The starting design is a 63-residue minibinder that lays two helices across a mostly helical face of its target, an FCD domain-containing protein from Paenibacillus foliorum.

Target sequence: MFVTPMSLKDLNELFELCIHLETLVVEKAATLIPEQELLQIKERMDSFSKVKPVSDSEFLQYVFEMNELLHGVTLQYCGNDMLQNVVCGFIERIQSYLVFLQKNMNIDHSQLEWEENAQILHHLMQGNVQEASRALRLHLQNSLERTKIYFHEAFLFCD

Starting binder: SRSEAIEFFREMLEYWERRLERLLERLERARDNPARARYLRFLIRTARNHIRILREFLAELAR

In silico complex, binder last:
Amino acid sequence: MFVTPMSLKDLNELFELCIHLETLVVEKAATLIPEQELLQIKERMDSFSKVKPVSDSEFLQYVFEMNELLHGVTLQYCGNDMLQNVVCGFIERIQSYLVFLQKNMNIDHSQLEWEENAQILHHLMQGNVQEASRALRLHLQNSLERTKIYFHEAFLFCD
Amino acid sequence: SRSEAIEFFREMLEYWERRLERLLERLERARDNPARARYLRFLIRTARNHIRILREFLAELAR
């Protein structure tokens, strides 16, 4: 019975800011992330892809884990504490929407989220900063559109 | 269904409770890395918010 002030306008504005600021995070962090940390993330993501989830909740858990690993490494190495704080704050607000929408989240969309993050990691490991930035931008744009679908299914169009 | 929703939220609650415990352990070990500690504190806030809301969902569904 919590009423979170949820609006599509707010969601669009949050993602717009996140897209620009996380792009800056990636650009600042890309050459500073130790290769060993990227290899550890890759190994972890590869182990997830070998596991066949038995339930929707288990698959969502893996998506949350992957997002922590990838966002975490770029935020920790971006070299700007204020940027880290601001971006984490926007992510926290987006997460507040997702906690209410999580039952509506689609496994097929979760696989797309996985594949999109794998592309970002691939470009980071190749040292391709602009390609990593573009992959991140595309991922966040797609994630917004998927979240809007969940929003409509949960609150605006379930009748 | 209601029973499917209960099982889904129970599984997610168990996940976030386990994750919070491990995040607190990681934070203890991150004292000398301010950027990592800051990120971990953000993750801890997120986990606590998920746990709070999931417990409320489950309490509501158990009525």
């Amino acid at each position: 019975m919590f009423v979170t002030p949820m609006s599509l306008k707010d969601l669009n504005e949050l993602f717009e800011l996140c897209i620009h600021l996380e792009t800056l995070v990636v650009e600042k962090a890309a050459t500073l992330i130790p290769e060993q940390e990227l290899l550890q993330i890759k190994e972890r993501m590869d182990s997830f892809s070998k596991v066949k989830p038995v339930s929707d909740s288990e698959f969502l858990q893996y998506v949350f884990e992957m997002n922590e690993l990838l966002h975490g490494v770029t935020l920790q190495y971006c070299g700007n504490d204020m940027l880290q704080n601001v971006v984490c704050g926007f992510i926290e607000r987006i997460q507040s929407y997702l906690v209410f929408l999580q039952k509506n989240m689609n496994i097929d969309h979760s696989q797309l989220e996985w594949e999109e993050n794998a592309q970002i990691l691939h470009h980071l490991m190749q040292g391709n900063v602009q390609e990593a930035s573009r992959a991140l931008r595309l991922h966040l744009q797609n994630s917004l559109e998927r979240t809007k679908i969940y929003f409509h299914e949960a609150f605006l169009f379930c009748d | 269904s209601r029973s499917e929703a209960i099982e889904f939220f129970r599984e997610m609650l168990e996940y976030w409770e386990r994750r919070l415990e491990r995040l607190l352990e990681r934070l203890e070990r991150a004292r000398d890395n301010p950027a990592r500690a800051r990120y971990l504190r953000f993750l801890i806030r997120t986990a606590r918010n998920h746990i709070r809301i999931l417990r409320e969902f489950l309490a509501e569904l158990a009525r």

All structures and binding effects described here are computed rather than measured.

On binder helix 1, Phe8, Met12, Tyr15 and Trp16 cover the target's surface around Ser57, Leu60, Gln61 and Phe64, while binder Arg19 and Arg26 pair with target Glu68. On helix 2, Tyr39 lies against target Gly72 and Leu75, Phe42 against target Cys88 and Ile91, and Ile53 against target Val99 and Phe100. This design is the first running best.

## Mutant 1: R19Y/T46Q/I53Y

Binder Arg19 forms a salt bridge with target Glu68, Thr46 touches target Gln95, and Ile53 covers target Val99 and Phe100. On this prediction, the substitutions would make binding weaker. Tyr19 only grazes its partner, Gln46 moves to target Glu92, and Tyr53 turns to target Phe2. Losing both a charge pair and a hydrophobic contact probably outweighs the new interactions.

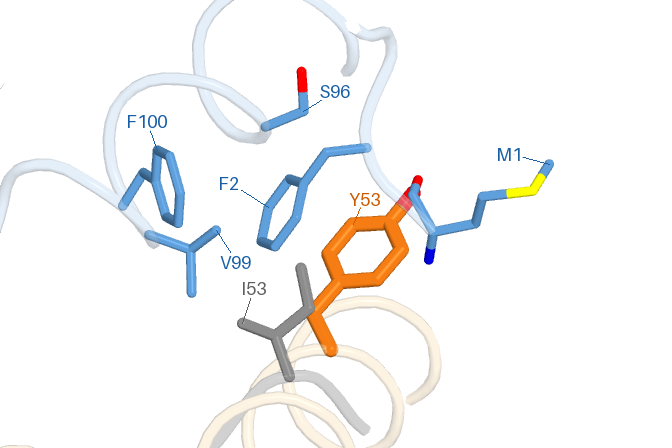
I53Y near target Phe2, Val99 and Phe100, with the old side chain gray, the new one orange and target residues blue. These views use one predicted model apiece and draw its polar contacts as dashes; some don't hold up in repeat predictions, and the text doesn't count them.

## Mutant 2: R38Y/I53M

Binder Arg38 pairs with target Asp81 and hydrogen-bonds to target Gln84; Ile53 spans target Val99 and Phe100. Following these substitutions, the modelled complex shows impaired binding. Tyr38 rests on target Gln84 and Asn85 with neither polar bond, and Met53 keeps only target Val99. Either loss could be responsible.

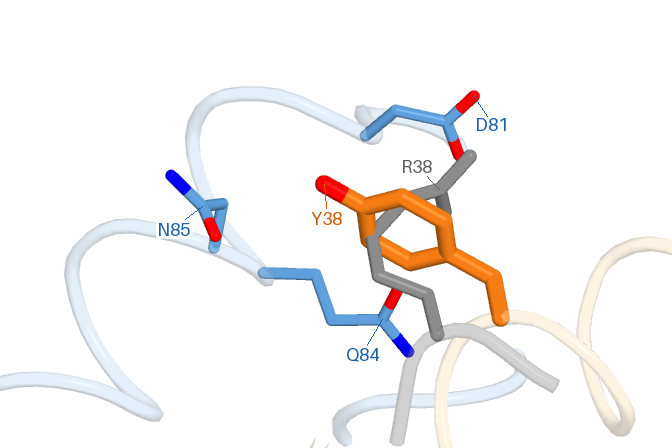
R38Y beside target Asp81, Gln84 and Asn85.

## Mutant 3: F42M/R63Q

Binder Phe42 sits on target Cys88, Ile91 and Glu92, while the binder's terminal Arg63 makes no lasting contact. After the substitutions, the binder is expected to gain affinity, and it becomes the running best. Met42 keeps the same partners, Gln63 stays free, and binder Arg45 now packs against target Glu92. Flexible methionine may fit this patch better than a rigid ring, though its effect is not isolated.

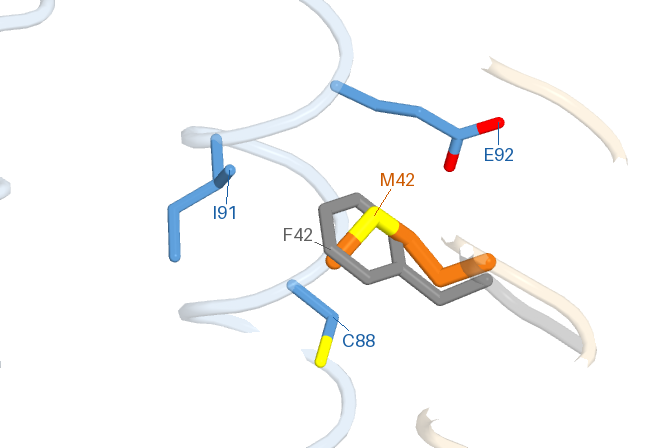
F42M beside target Cys88, Ile91 and Glu92.

## Mutant 4: F8L/E11K/M12F

Binder Phe8 touches target Asp56, Ser57, Gln102 and Lys103; Glu11 hydrogen-bonds to target Ser57; and Met12 nestles among target Ser57, Leu60, Gln61 and Phe64. In the model, these substitutions render the binder far less sticky. Leu8 loses steady contact, Lys11 loses the hydrogen bond, and Phe12 retains only target Leu60. Together they appear to loosen this end of helix 1.

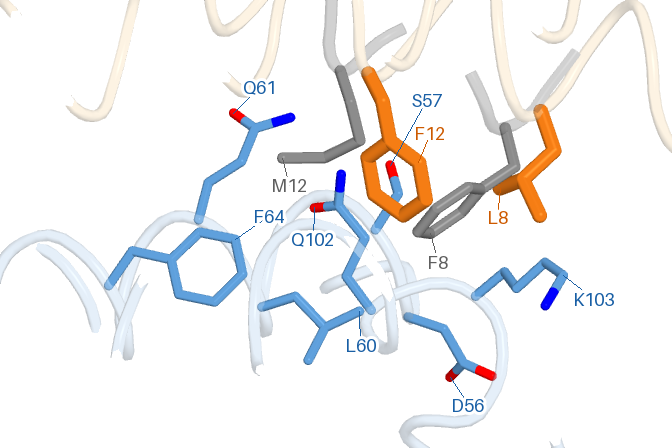
F8L/M12F near target Ser57, Leu60, Phe64 and Lys103.

## Mutant 5: M12Q/T46I/H50Y

Binder Met12 occupies the site by target Leu60, Thr46 touches target Gln95, and His50 lies against target Phe64 and Val99. The prediction is that this combination would weaken binding. Gln12 hydrogen-bonds to target Ser57, Ile46 reaches target Glu68, and Tyr50 adds packing on target Gln95. The binder shifts, and its Ala35 loses hold of target Gln76 and Gln84, perhaps because tyrosine needs more room than histidine.

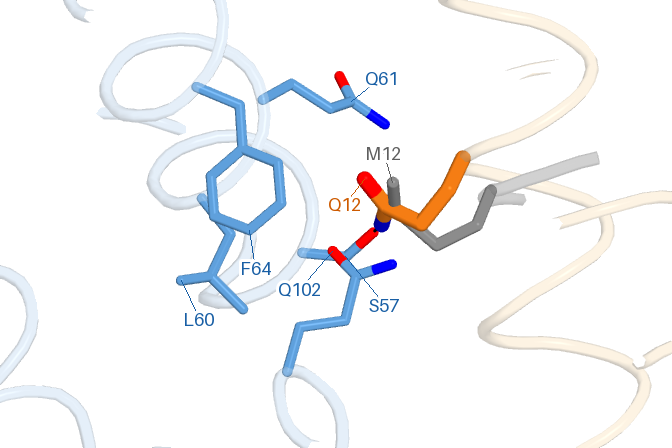
M12Q near target Ser57, Gln61 and Gln102.

## Mutant 6: M12Q/N49L

Binder Met12 contacts both polar and hydrophobic groups, whereas Asn49 only brushes target Ser96 and Val99. Following these substitutions, computed binding is about unchanged, and the running best stands. Gln12 hydrogen-bonds to target Ser57 and Gln61, and Leu49 settles onto target Ser96 and Val99. These gains plausibly offset the lost methionine packing.

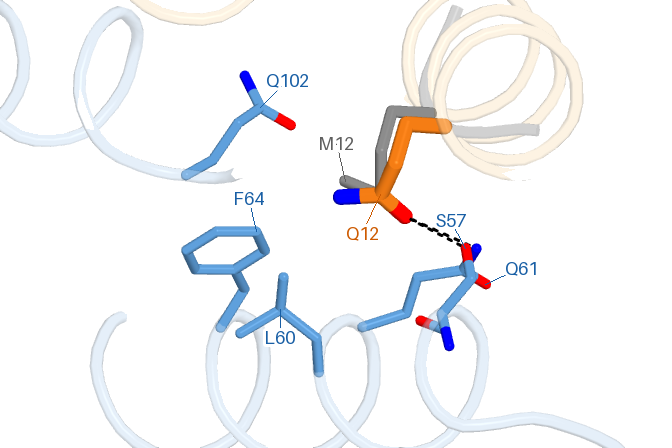
M12Q among target Ser57, Leu60, Gln61 and Phe64.

## Mutant 7: Y15F/R19K

Binder Tyr15 touches target Gln61, and Arg19 pairs with target Glu68. After these substitutions, the binder shows a predicted gain in affinity and becomes the running best. Phe15 spreads over target Gln61, Phe64 and Glu65, while Lys19 bridges both target Glu65 and Glu68. Removing the hydroxyl may let the ring seat more fully, and lysine seems well placed between the two acids.

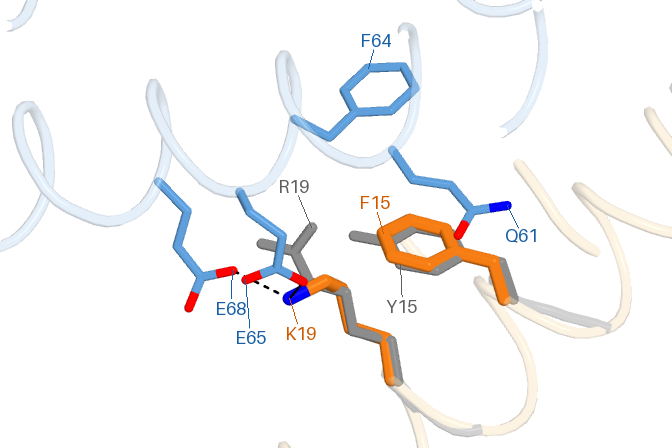
Y15F/R19K beside target Gln61, Phe64, Glu65 and Glu68.

## Mutant 8: K19R/E60F

Binder Lys19 pairs with target Glu65 and Glu68, while binder Glu60 has no consistent partner. As modelled, the substitutions leave the binder less sticky toward the target. Arg19 bridges only target Glu68, and Phe60 finds no stable contact. The lost salt bridge is the likelier cause, which supports lysine here.

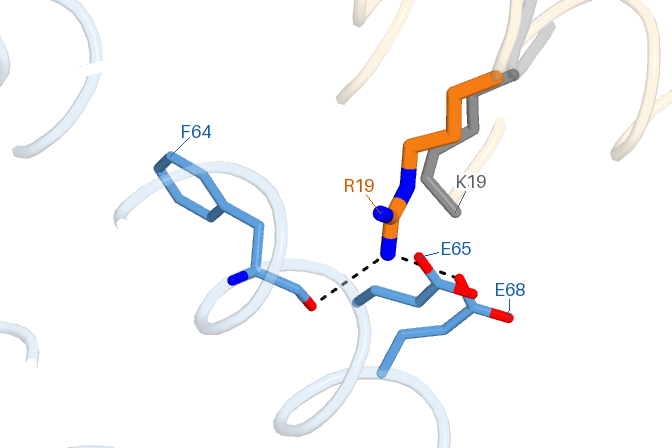
K19R beside target Phe64, Glu65 and Glu68.

## Mutant 9: W16F/L43Q

Binder Trp16 rests on target Phe64, and Leu43 on target Glu68. On this prediction, the pair of substitutions would make binding weaker. Phe16 keeps its aromatic partner, but Gln43 merely skims target Gln95, and binder Lys19 loses its bridge to target Glu65. The smaller ring may support its neighbours less well, although either substitution could contribute.

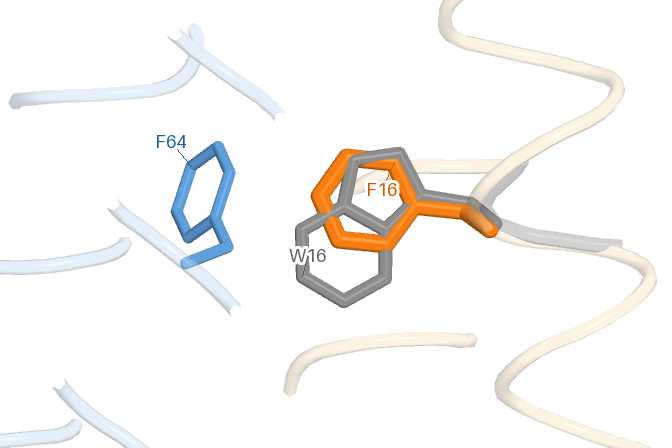
W16F beside target Phe64.

## Mutant 10: K19P/I53L/E56I

Binder Lys19 holds two target glutamates, Ile53 covers target Val99 and Phe100, and Glu56 touches target Phe2. Following the substitutions, the modelled complex shows severely impaired binding. The binder shifts: Pro19 makes no salt bridge, Leu53 keeps only target Phe100, and Ile56 disengages. Proline is the main suspect, since it removes the charge and tends to disrupt a helix.

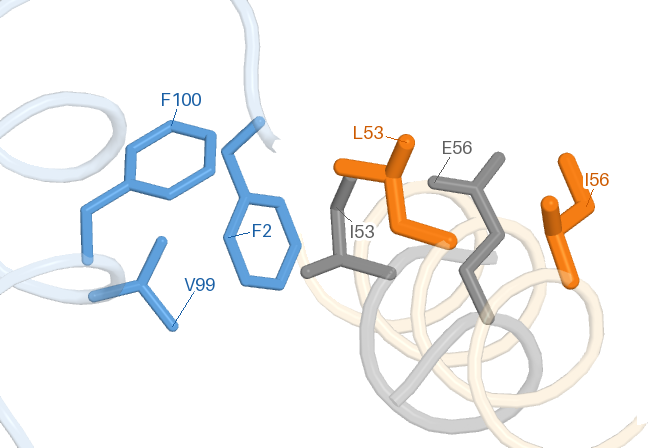
I53L/E56I near target Phe2, Val99 and Phe100.

## Mutant 11: A35G/L43K/I53R

Binder Ala35 touches target Gln76 and makes a backbone hydrogen bond with target Gln84; Leu43 meets target Glu68, and Ile53 target Val99 and Phe100. After these substitutions, a large loss in affinity is expected. The binder docks differently, with Lys43 bridging target Glu68, Gly35 scarcely reaching target Gln76, and Arg53 grazing target Met1. Arginine probably suits the hydrophobic patch poorly, and glycine may loosen helix 2.

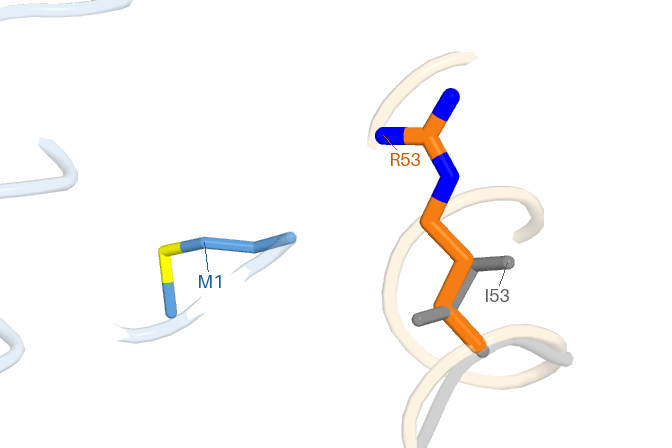
I53R near target Met1, with the old binder laid onto the new pose.

## Mutant 12: M12Q/T46I

Binder Met12 lies among target Ser57, Leu60, Gln61 and Phe64, and Thr46 touches target Gln95. In the model, the substitutions leave the binder about as sticky as before, so neither is kept. Gln12 gives up target Phe64 but hydrogen-bonds to target Ser57 and Gln61, while Ile46 spans target Glu92 and Gln95. This tolerance points to H50Y as the likely liability in mutant 5, although the backgrounds differ.

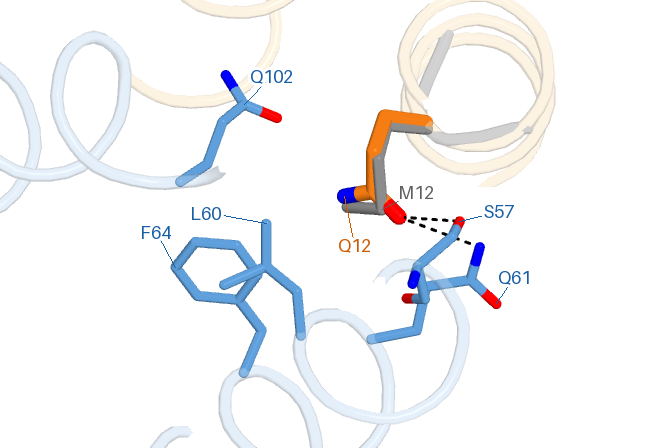
M12Q beside target Ser57, Leu60, Gln61 and Phe64.

## Mutant 13: L43Q/T46I/L54N

Binder Leu43 contacts target Glu68, Thr46 contacts target Gln95, and Leu54 hardly reaches target Gln102. On this prediction, the substitutions would strengthen binding, making this the running best. Gln43 retains its partner, Ile46 adds target Glu92, and Asn54 hydrogen-bonds to target Gln102. That bond is an attractive explanation, since the other two substitutions appear in earlier mutants without a gain, but it is not tested alone.

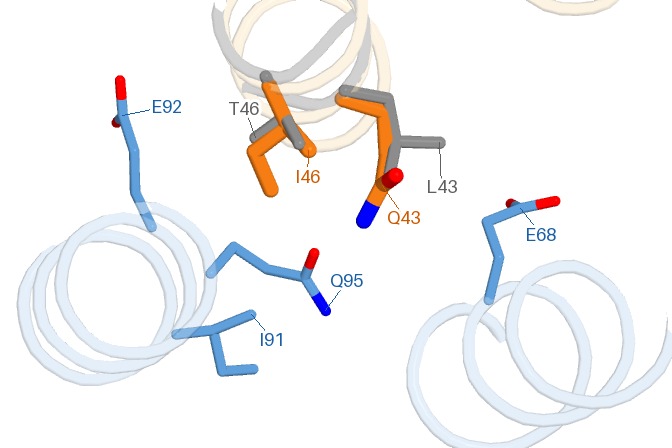
L43Q/T46I near target Glu68, Ile91, Glu92 and Gln95.

## Mutant 14: M12T/E60I

Binder Met12 fills its site by target Leu60 and Phe64, and binder Glu60 now touches target Phe2. Following the substitutions, computed binding is greatly impaired. Thr12 keeps only target Gln61, Ile60 just brushes target Val3, and the binder shifts, parting its Glu11 from target Ser57. Short, branched threonine probably cannot span a site that methionine and glutamine both reach across.

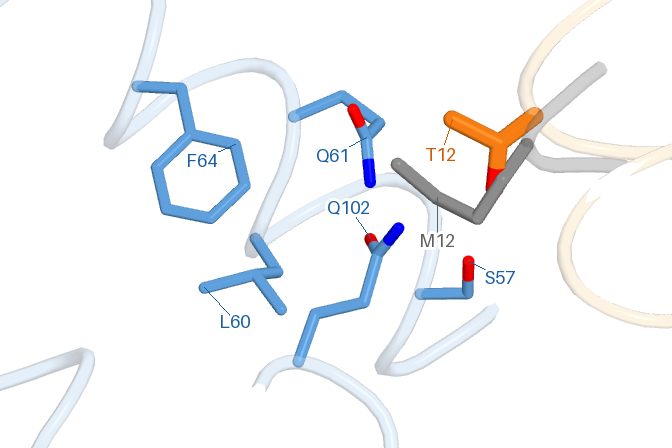
M12T among target Ser57, Leu60, Gln61 and Phe64.

## Mutant 15: F9L/E11P

Binder Phe9 leans on target Gln102 and Lys103, and Glu11 hydrogen-bonds to target Ser57. After the substitutions, predicted affinity is roughly level with the running best, which stays in place. Leu9 makes little contact, while Pro11 forms a backbone hydrogen bond with target Gln61. The original side chains may be peripheral, though the contacts do not explain why the helix tolerates proline here.

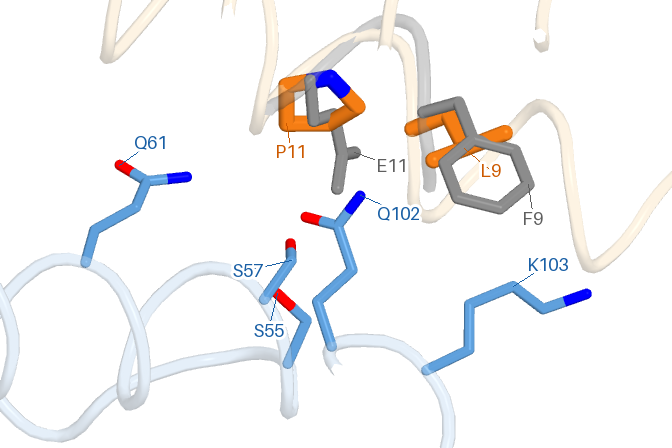
F9L/E11P near target Ser57, Gln61, Gln102 and Lys103.

## Mutant 16: R22Q/Y39Q/M42I

Binder Arg22 pairs with target Glu65; Tyr39 hydrogen-bonds to target Glu68 and covers target Gly72, Leu75 and Gln76; and Met42 sits on target Cys88, Ile91 and Glu92. As modelled, these substitutions render the binder far less sticky. The pose shifts, Gln22 disengages, Gln39 keeps only target Gln76, and Ile42 moves onto target Leu75, Gln76 and Gln84. Losing the broad tyrosine contact likely matters, but all three sites are disturbed.

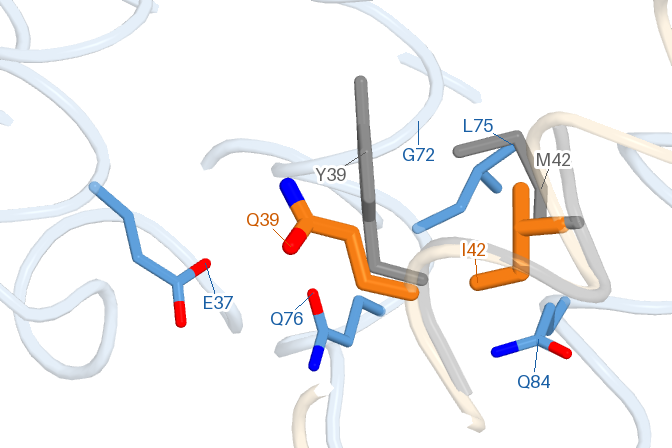
Y39Q/M42I near target Gly72, Leu75, Gln76 and Gln84, with the old binder laid onto the new pose.

## What the predictions favor

The best design overall is mutant 13, which carries Y15F/R19K/F42M/L43Q/T46I/L54N/R63Q and is predicted to bind far better than the start.

Final binder: SRSEAIEFFREMLEFWERKLERLLERLERARDNPARARYLRMQIRIARNHIRINREFLAELAQ

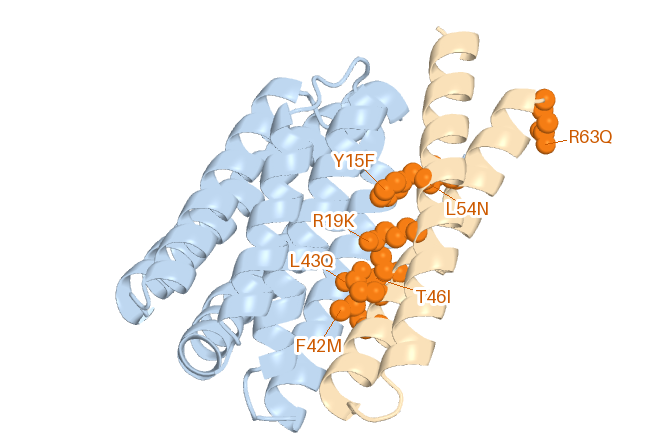
The whole final complex, with the target pale blue, the binder pale orange and side chains that differ from the start as orange spheres.

Because substitutions come in groups, individual preferences are inferred. On binder helix 1, the predictions favor aromatic Phe8, Phe15 and Trp16, a long unbranched side chain such as methionine or glutamine at position 12, and Lys19 between target Glu65 and Glu68.

On binder helix 2, they favor Arg38 against target Asp81, Tyr39 over target Gly72 and Leu75, flexible Met42 by target Cys88 and Ile91, and Ile53 across target Val99 and Phe100. Binder Gln43, Ile46 and Asn54 are favored as a set, combining packing with a hydrogen bond to target Gln102.

Binder positions 9 and 11 appear more forgiving. The predictions argue against threonine at 12, losing the positive charge at 19 or 38, removing the ring at 39, enlarging His50 to tyrosine, and placing an aromatic or charged residue at 53. Every mutant that displaces the binder is predicted to bind more weakly, so the favored substitutions refine contacts while both helices stay seated.